Side-chain changes in a nanobody designed against a streptococcal PqqD family protein

The target was a PqqD family protein from Streptococcus, represented by the sequence: MKIFSKKHKLEIKKIENGAIVFDKSTGYYFQTNEIGVKILLMLSENMSEEEIAISLSKEFKEDLANIKEDILLFMNSLKESRIL

The starting nanobody, numbered sequentially rather than by an antibody scheme, was: ELQLVESGGGLVQAGGSLTVSCAASGRPISDFLMGWSRQAPGKERELVAGITSGGSIFYADTVKGRFTISRDNAKNTLYLQMNSLKPEDTAMYYCLANDEIPYKIGKLYWGQGTQVTVSG

Folding the sequences together gives this model.
Amino acid sequence: MKIFSKKHKLEIKKIENGAIVFDKSTGYYFQTNEIGVKILLMLSENMSEEEIAISLSKEFKEDLANIKEDILLFMNSLKESRIL
Amino acid sequence: ELQLVESGGGLVQAGGSLTVSCAASGRPISDFLMGWSRQAPGKERELVAGITSGGSIFYADTVKGRFTISRDNAKNTLYLQMNSLKPEDTAMYYCLANDEIPYKIGKLYWGQGTQVTVSG
Repeated sequence: MKIFSKKHKLEIKKIENGAIVFDKSTGYYFQTNEIGVKILLMLSENMSEEEIAISLSKEFKEDLANIKEDILLFMNSLKESRIL
Repeated sequence: ELQLVESGGGLVQAGGSLTVSCAASGRPISDFLMGWSRQAPGKERELVAGITSGGSIFYADTVKGRFTISRDNAKNTLYLQMNSLKPEDTAMYYCLANDEIPYKIGKLYWGQGTQVTVSG
């Protein structure tokens, strides 16, 4: 599965309980869980952080504040790794 | 501080075999998501194979059945055994490591690369 942005081509390969993600433009390489995969897919669909948080809160029946915190941490990691 | 040094590249005839190695120092590779990527001139980078800290293995479709990733935690070394080599396997091969950190993308470590050239 591939995710494209203006700056990056992400290749996502499903593995047990998550995925391996490779950025073909930078060579960045990391593992994430199923929630991380869903966030990456929603980002590729141009969803905002708020829209992603609402969607995940509803899907997993989790408190929106906790979901927002997790998304913020993940998004910051993506930015630090220059994937975003 | 993890340091990665690739070796074992060279010129090989199509149909041949070659093993490239990645010697690591500073930290045990058993703590990392390890992998091999490659890049030929003018082409996009390709993730060739990976092995998680827990031992789960991934291969790109382009190399499945021909390449084998392995690690020796006692020697702190990652290997890529390449069989049935084709000219399209010609590339610079890079060893990759990423910290497996919960809820966070860890730091990426990479080596200088080792050139594999497959002639025809």

All structures and all effects on binding described here were computational predictions, and none was measured.

The first mutant changed L to T at position 108, in CDR3, and was predicted to bind better. Leucine had rested against target Y28. Threonine kept that contact and added a hydrogen bond to the backbone of target Y29, which a hydrocarbon side chain cannot make and which plausibly accounted for the gain. This mutant became the current lead.

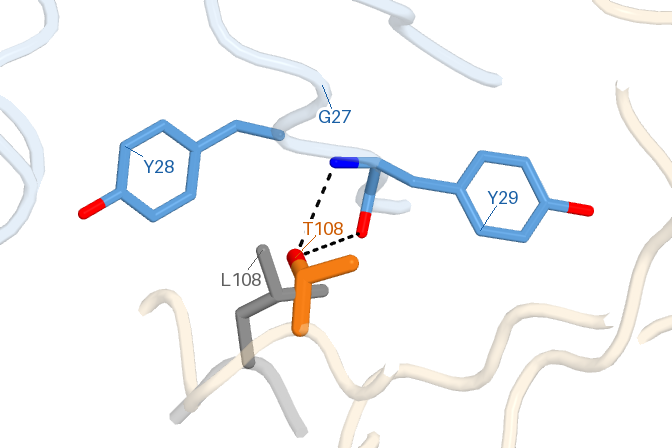
The change of L to T at position 108 beside target G27, Y28 and Y29, with the old side chain in gray, the new one in orange and target residues in blue. Dashes in these pictures mark polar contacts in a single prediction; the text counts only contacts that most of the models share.

After the changes of F to Y at position 58, in CDR2, and I to S at position 101, in CDR3, predicted binding improved. Phenylalanine had touched target K13, I20 and Y29, whereas tyrosine retained only K13. Isoleucine had made no lasting contact and serine merely grazed target Q31, but the neighbouring binder residue P102 gained a backbone hydrogen bond to target T32. Neither change could be credited alone, and both were carried forward.

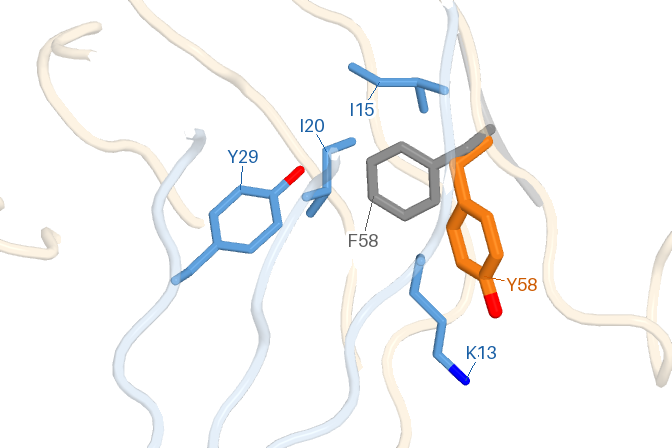
The change of F to Y at position 58, with target K13, I15, I20 and Y29.

Changing N to Q at position 98 and Y to L at position 103, both in CDR3, gave a far looser predicted binder than the current lead. N98 had hydrogen-bonded to the backbone of target Y29, while Y103 had bonded to target N33 and lain against I35, D70 and F74. The mutant could not be placed reliably on the target, so its contacts were unknown, and either change could have been responsible.

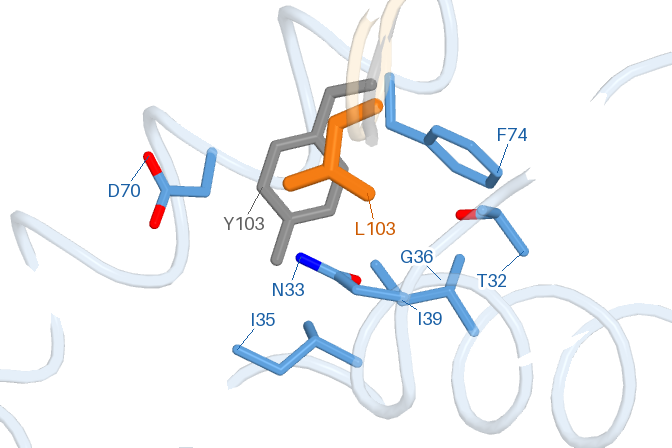
The change of Y to L at position 103, with target residues including N33, I35, D70 and F74.

With L to G at position 33, in CDR1, and S to E at position 101, the nanobody was expected to bind more loosely. Leucine had sat among target I20, Y29, F30 and Q31, whereas glycine, lacking a side chain, only brushed Y29. Glutamate found no stable partner, and binder P102 lost its contacts with target T32 and N33. Lost hydrophobic packing was a reasonable explanation, although the changes were not separated.

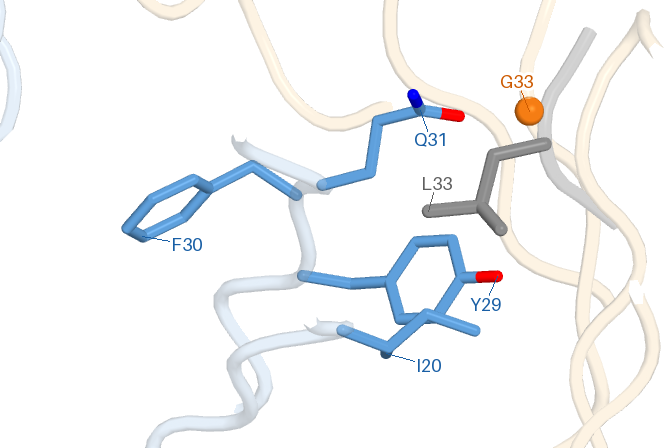
The change of L to G at position 33, with target I20, Y29, F30 and Q31.

The computed effect of S to R at position 101 was to weaken the interaction. Serine's marginal contact with target Q31 disappeared, and arginine engaged nothing consistently. Nearby, binder P102 lost its packing against target N33, and binder Y103 lost its hydrogen bond to N33 and its contact with target F74. The long, charged side chain may have unsettled this part of the loop.

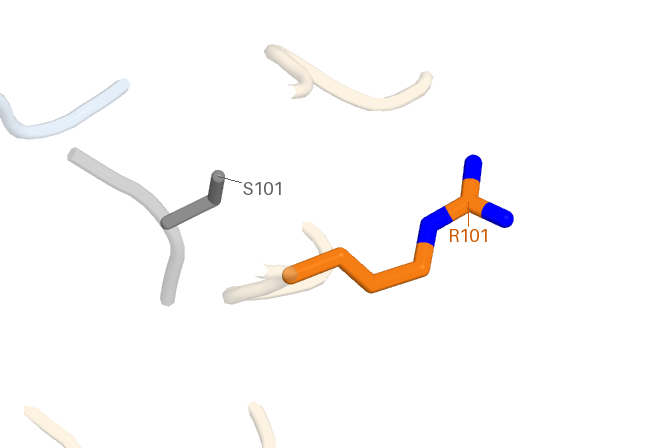
The change of S to R at position 101, with no target residue near enough to be drawn.

Changing L to I at position 33 seemed neutral for predicted binding. Isoleucine preserved the contacts with target I20, Y29 and Q31, though not with F30. The site apparently accepted a hydrophobic side chain of the same size with different branching. The current lead kept leucine.

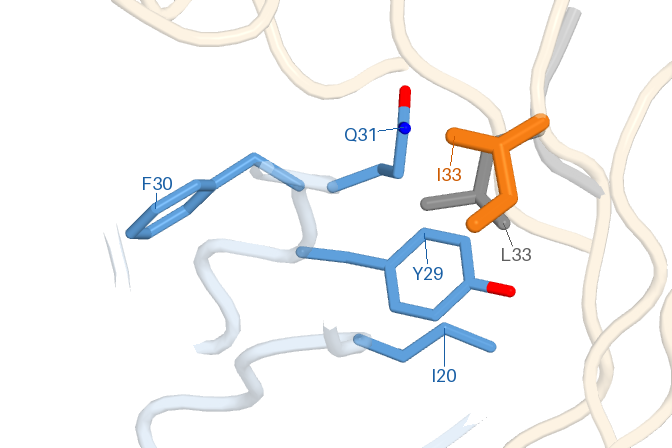
The change of L to I at position 33, with target I20, Y29, F30 and Q31.

For L to R at position 33 combined with T to F at position 108, the prediction was far worse binding. No dependable arrangement of the complex emerged. Arginine would have brought a charge to the largely nonpolar patch around target I20, Y29 and F30, and phenylalanine could not have reproduced threonine's hydrogen bond to the target Y29 backbone. Either or both might have caused the loss.

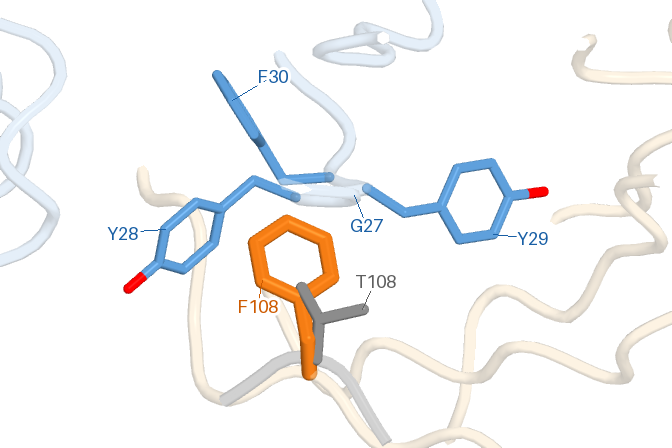
The change of T to F at position 108, with the mutant laid onto the earlier design's pose beside target G27, Y28, Y29 and F30.

Modelled binding fell sharply after N to Y at position 98 and I to L at position 105, both in CDR3. Tyrosine lay against target Y29, F30 and Q31 but lacked asparagine's hydrogen bond to the Y29 backbone. Leucine kept isoleucine's contacts with target F30, S77 and L78, exchanging F74 for Y28. The missing hydrogen bond was a plausible cause, but altered packing against the target helix could also have contributed.

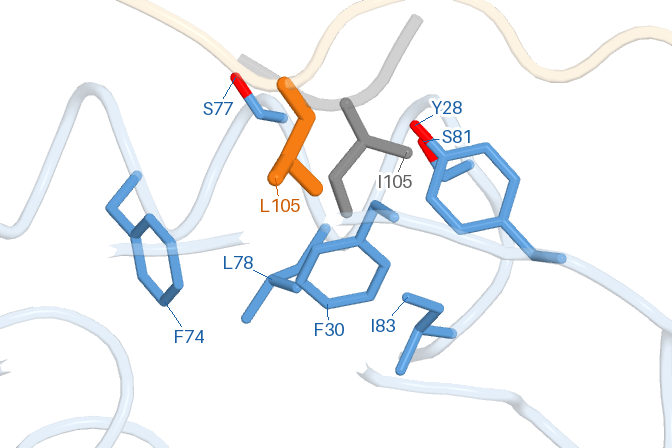
The change of I to L at position 105, with target residues including Y28, F30, F74, S77 and L78.

The mutant carrying T to I at position 52, in CDR2, and I to P at position 105 was computed to be a looser binder than the current lead. The new isoleucine reached target I15 and I20 in addition to threonine's partner, Q31. Proline touched target S77 and E80 but gave up F30, F74 and L78, along with the backbone hydrogen bond to S77, consistent with its lack of an amide hydrogen. These losses may have outweighed any benefit at position 52.

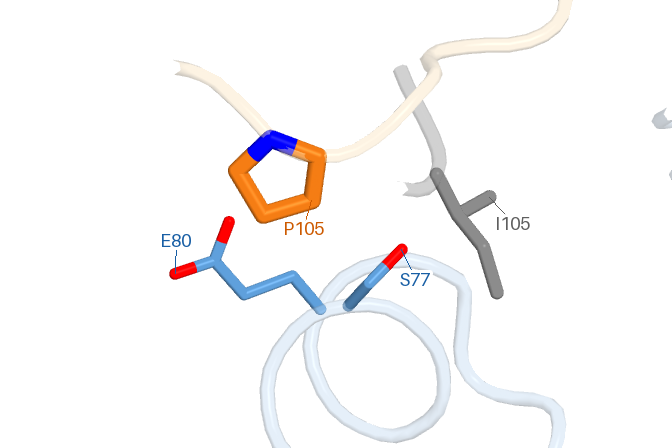
The change of I to P at position 105, with the old binder laid onto the new pose beside target S77 and E80.

After Y to V at position 58, the nanobody was expected to bind much as before. Valine kept the contact with target K13 and added I20, and binder D61 formed a salt bridge with K13. Binder Y103, however, lost its hydrogen bond to target N33 and its packing against F74. Gains and losses perhaps cancelled, and the change was not retained.

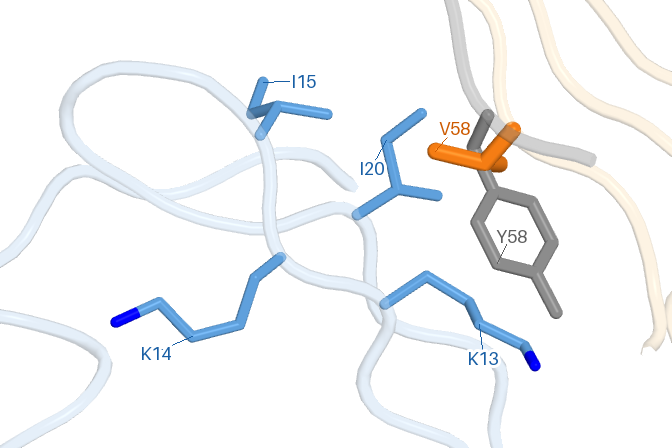
The change of Y to V at position 58, with target K13, K14, I15 and I20.

Changing Y to Q at position 58 left the predicted interaction about the same. Where tyrosine had met only target K13, glutamine also touched I20 and hydrogen-bonded to the K14 backbone. The salt bridge from binder D61 appeared again, and binder Y103 again lost its bond to target N33. Additional local contacts thus brought no clear advantage, and tyrosine stayed.

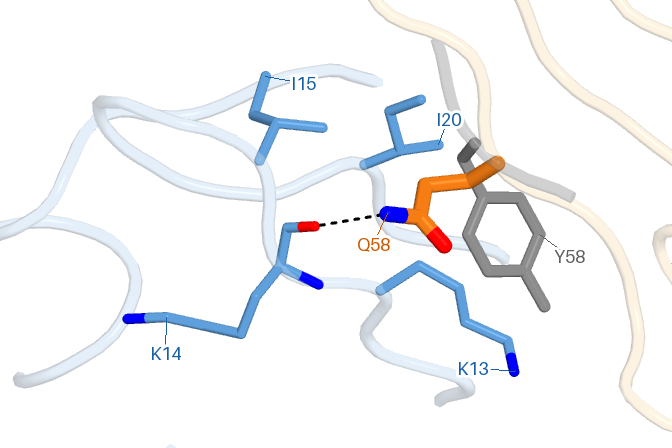
The change of Y to Q at position 58, with target K13, K14, I15 and I20.

The change of N to D at position 98 appeared to hurt modelled binding. Aspartate still lay against target Y29 and F30, but the hydrogen bond to the Y29 backbone was gone. The two side chains are almost identical in shape, yet charged aspartate cannot donate a hydrogen bond, which suggested that asparagine's amide group mattered here.

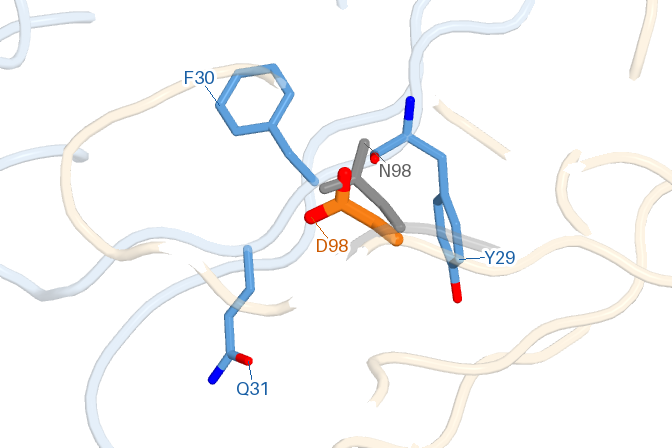
The change of N to D at position 98, with target Y29, F30 and Q31.

For G to F at position 50, in CDR2, the computed binding was far worse. Glycine had only skimmed target I20 and Y29, whereas phenylalanine pressed against K13, I15 and I20. Binder T52 lost target Q31, and binder R45 rearranged its contacts around target K24 and G27. The ring may have displaced neighbouring surfaces that glycine had allowed to fit closely.

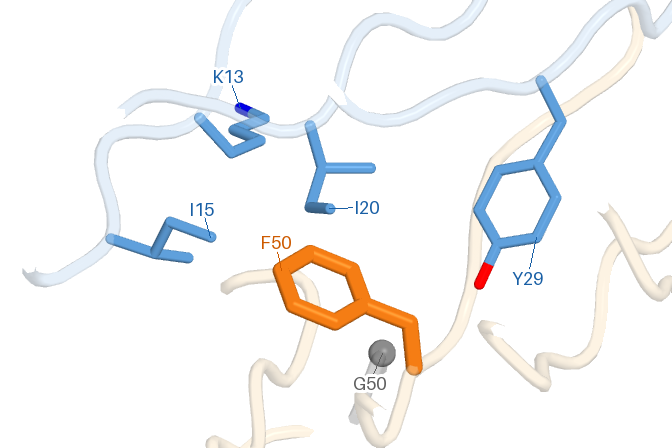
The change of G to F at position 50, with target K13, I15, I20 and Y29.

Predicted binding was reduced after T to D at position 108. Aspartate retained both the packing against target Y28 and Y29 and the hydrogen bond to the Y29 backbone, so the local contacts did not explain the result. Placing a charge against this aromatic surface may have been costly, and hydrogen bonds from binder R45 to target K24 and from binder P102 to target T32 were also lost.

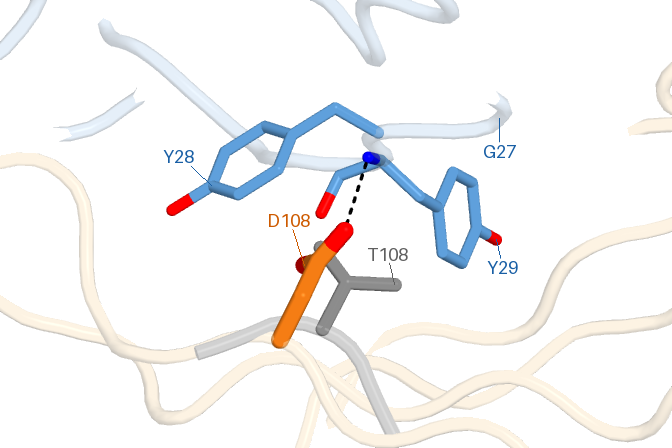
The change of T to D at position 108, with target G27, Y28 and Y29.

Changing Y to W at position 58 produced a tighter predicted binder than the current lead. Tryptophan, like tyrosine, rested on target K13, and the contacts offered no clear explanation. Its broader ring may have covered the aliphatic part of the lysine more fully. The change was carried forward.

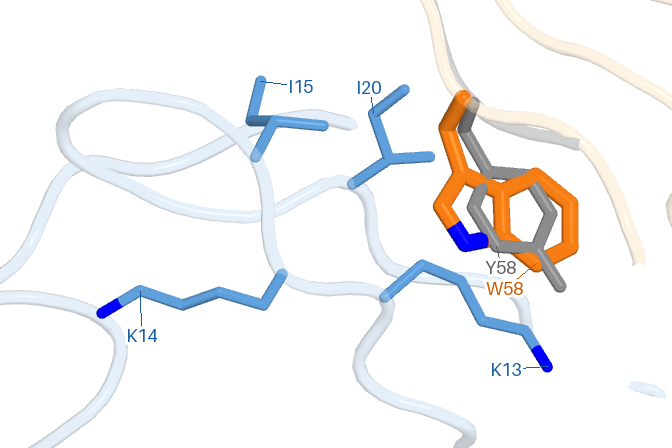
The change of Y to W at position 58, with target K13, K14, I15 and I20.

After T to M at position 108, the nanobody was expected to bind more loosely. Methionine maintained the contacts with target Y28 and Y29 but not the hydrogen bond to the Y29 backbone. Together with the leucine and aspartate results, this suggested that the site preferred a small, uncharged side chain capable of hydrogen bonding.

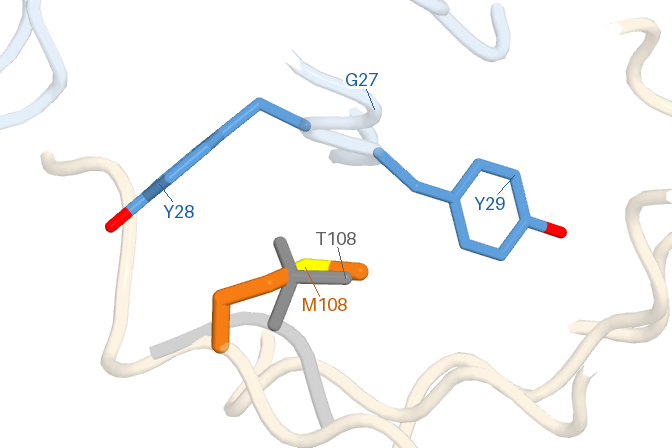
The change of T to M at position 108, with target G27, Y28 and Y29.

The modelled effect of E to G at position 100, in CDR3, was to strengthen the interaction. Glutamate had scarcely reached target Q31, and glycine made no persistent contact. Elsewhere, binder T52 gained target I20 while binder Y103 lost target L73. These shifts did not clearly explain the gain, though removing a charge or freeing the loop backbone may have helped. The change was kept.

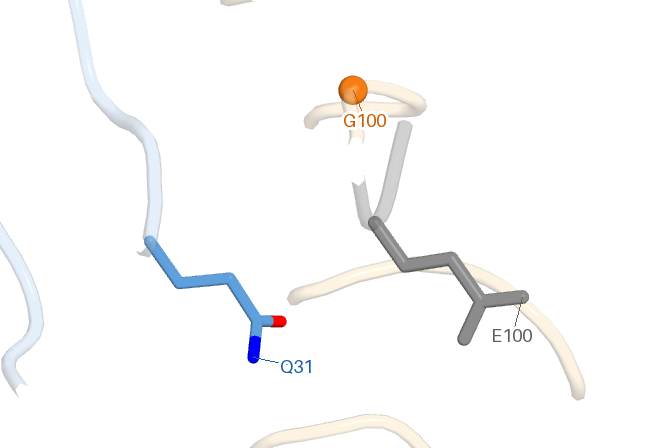
The change of E to G at position 100, with target Q31.

This mutant was the best of the series and was predicted to bind far better than the starting nanobody. It differed from the start by F to W at position 58, E to G at position 100, I to S at position 101 and L to T at position 108.

Its sequence was: ELQLVESGGGLVQAGGSLTVSCAASGRPISDFLMGWSRQAPGKERELVAGITSGGSIWYADTVKGRFTISRDNAKNTLYLQMNSLKPEDTAMYYCLANDGSPYKIGKTYWGQGTQVTVSG

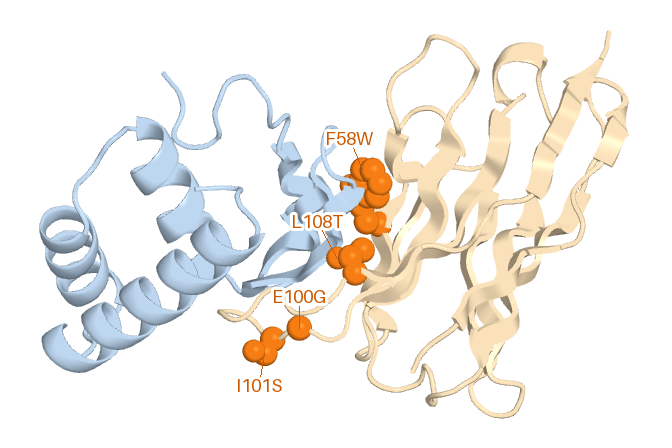
The whole final complex, with the target in pale blue, the binder in pale orange and the side chains that differ from the start as orange spheres.

Overall, the predictions favored a binder that hydrogen-bonded to the target strand at Y29, using the backbone of M34, an asparagine at position 98 and a threonine at position 108. Hydrophobic packing surrounded these bonds, with leucine or isoleucine at position 33 against target I20 and Y29, and binder L47, L96 and W110 against target F22. Binder Y103 and I105 reached the target helices around F74, and their replacements fared poorly, although always alongside another change. At the periphery, binder E44 formed salt bridges with target K9 and K24, as did binder K104 with target E80, but neither position was varied.

The predictions also favored tryptophan at the otherwise tolerant position 58, facing target K13, and small residues at positions 50, 100 and 101. They disfavored a bulky ring at position 50, aspartate at position 98 or 108, larger nonpolar side chains at position 108 and arginine at position 101. On the weaker evidence of paired changes, they also argued against glycine or arginine at position 33 and proline at position 105.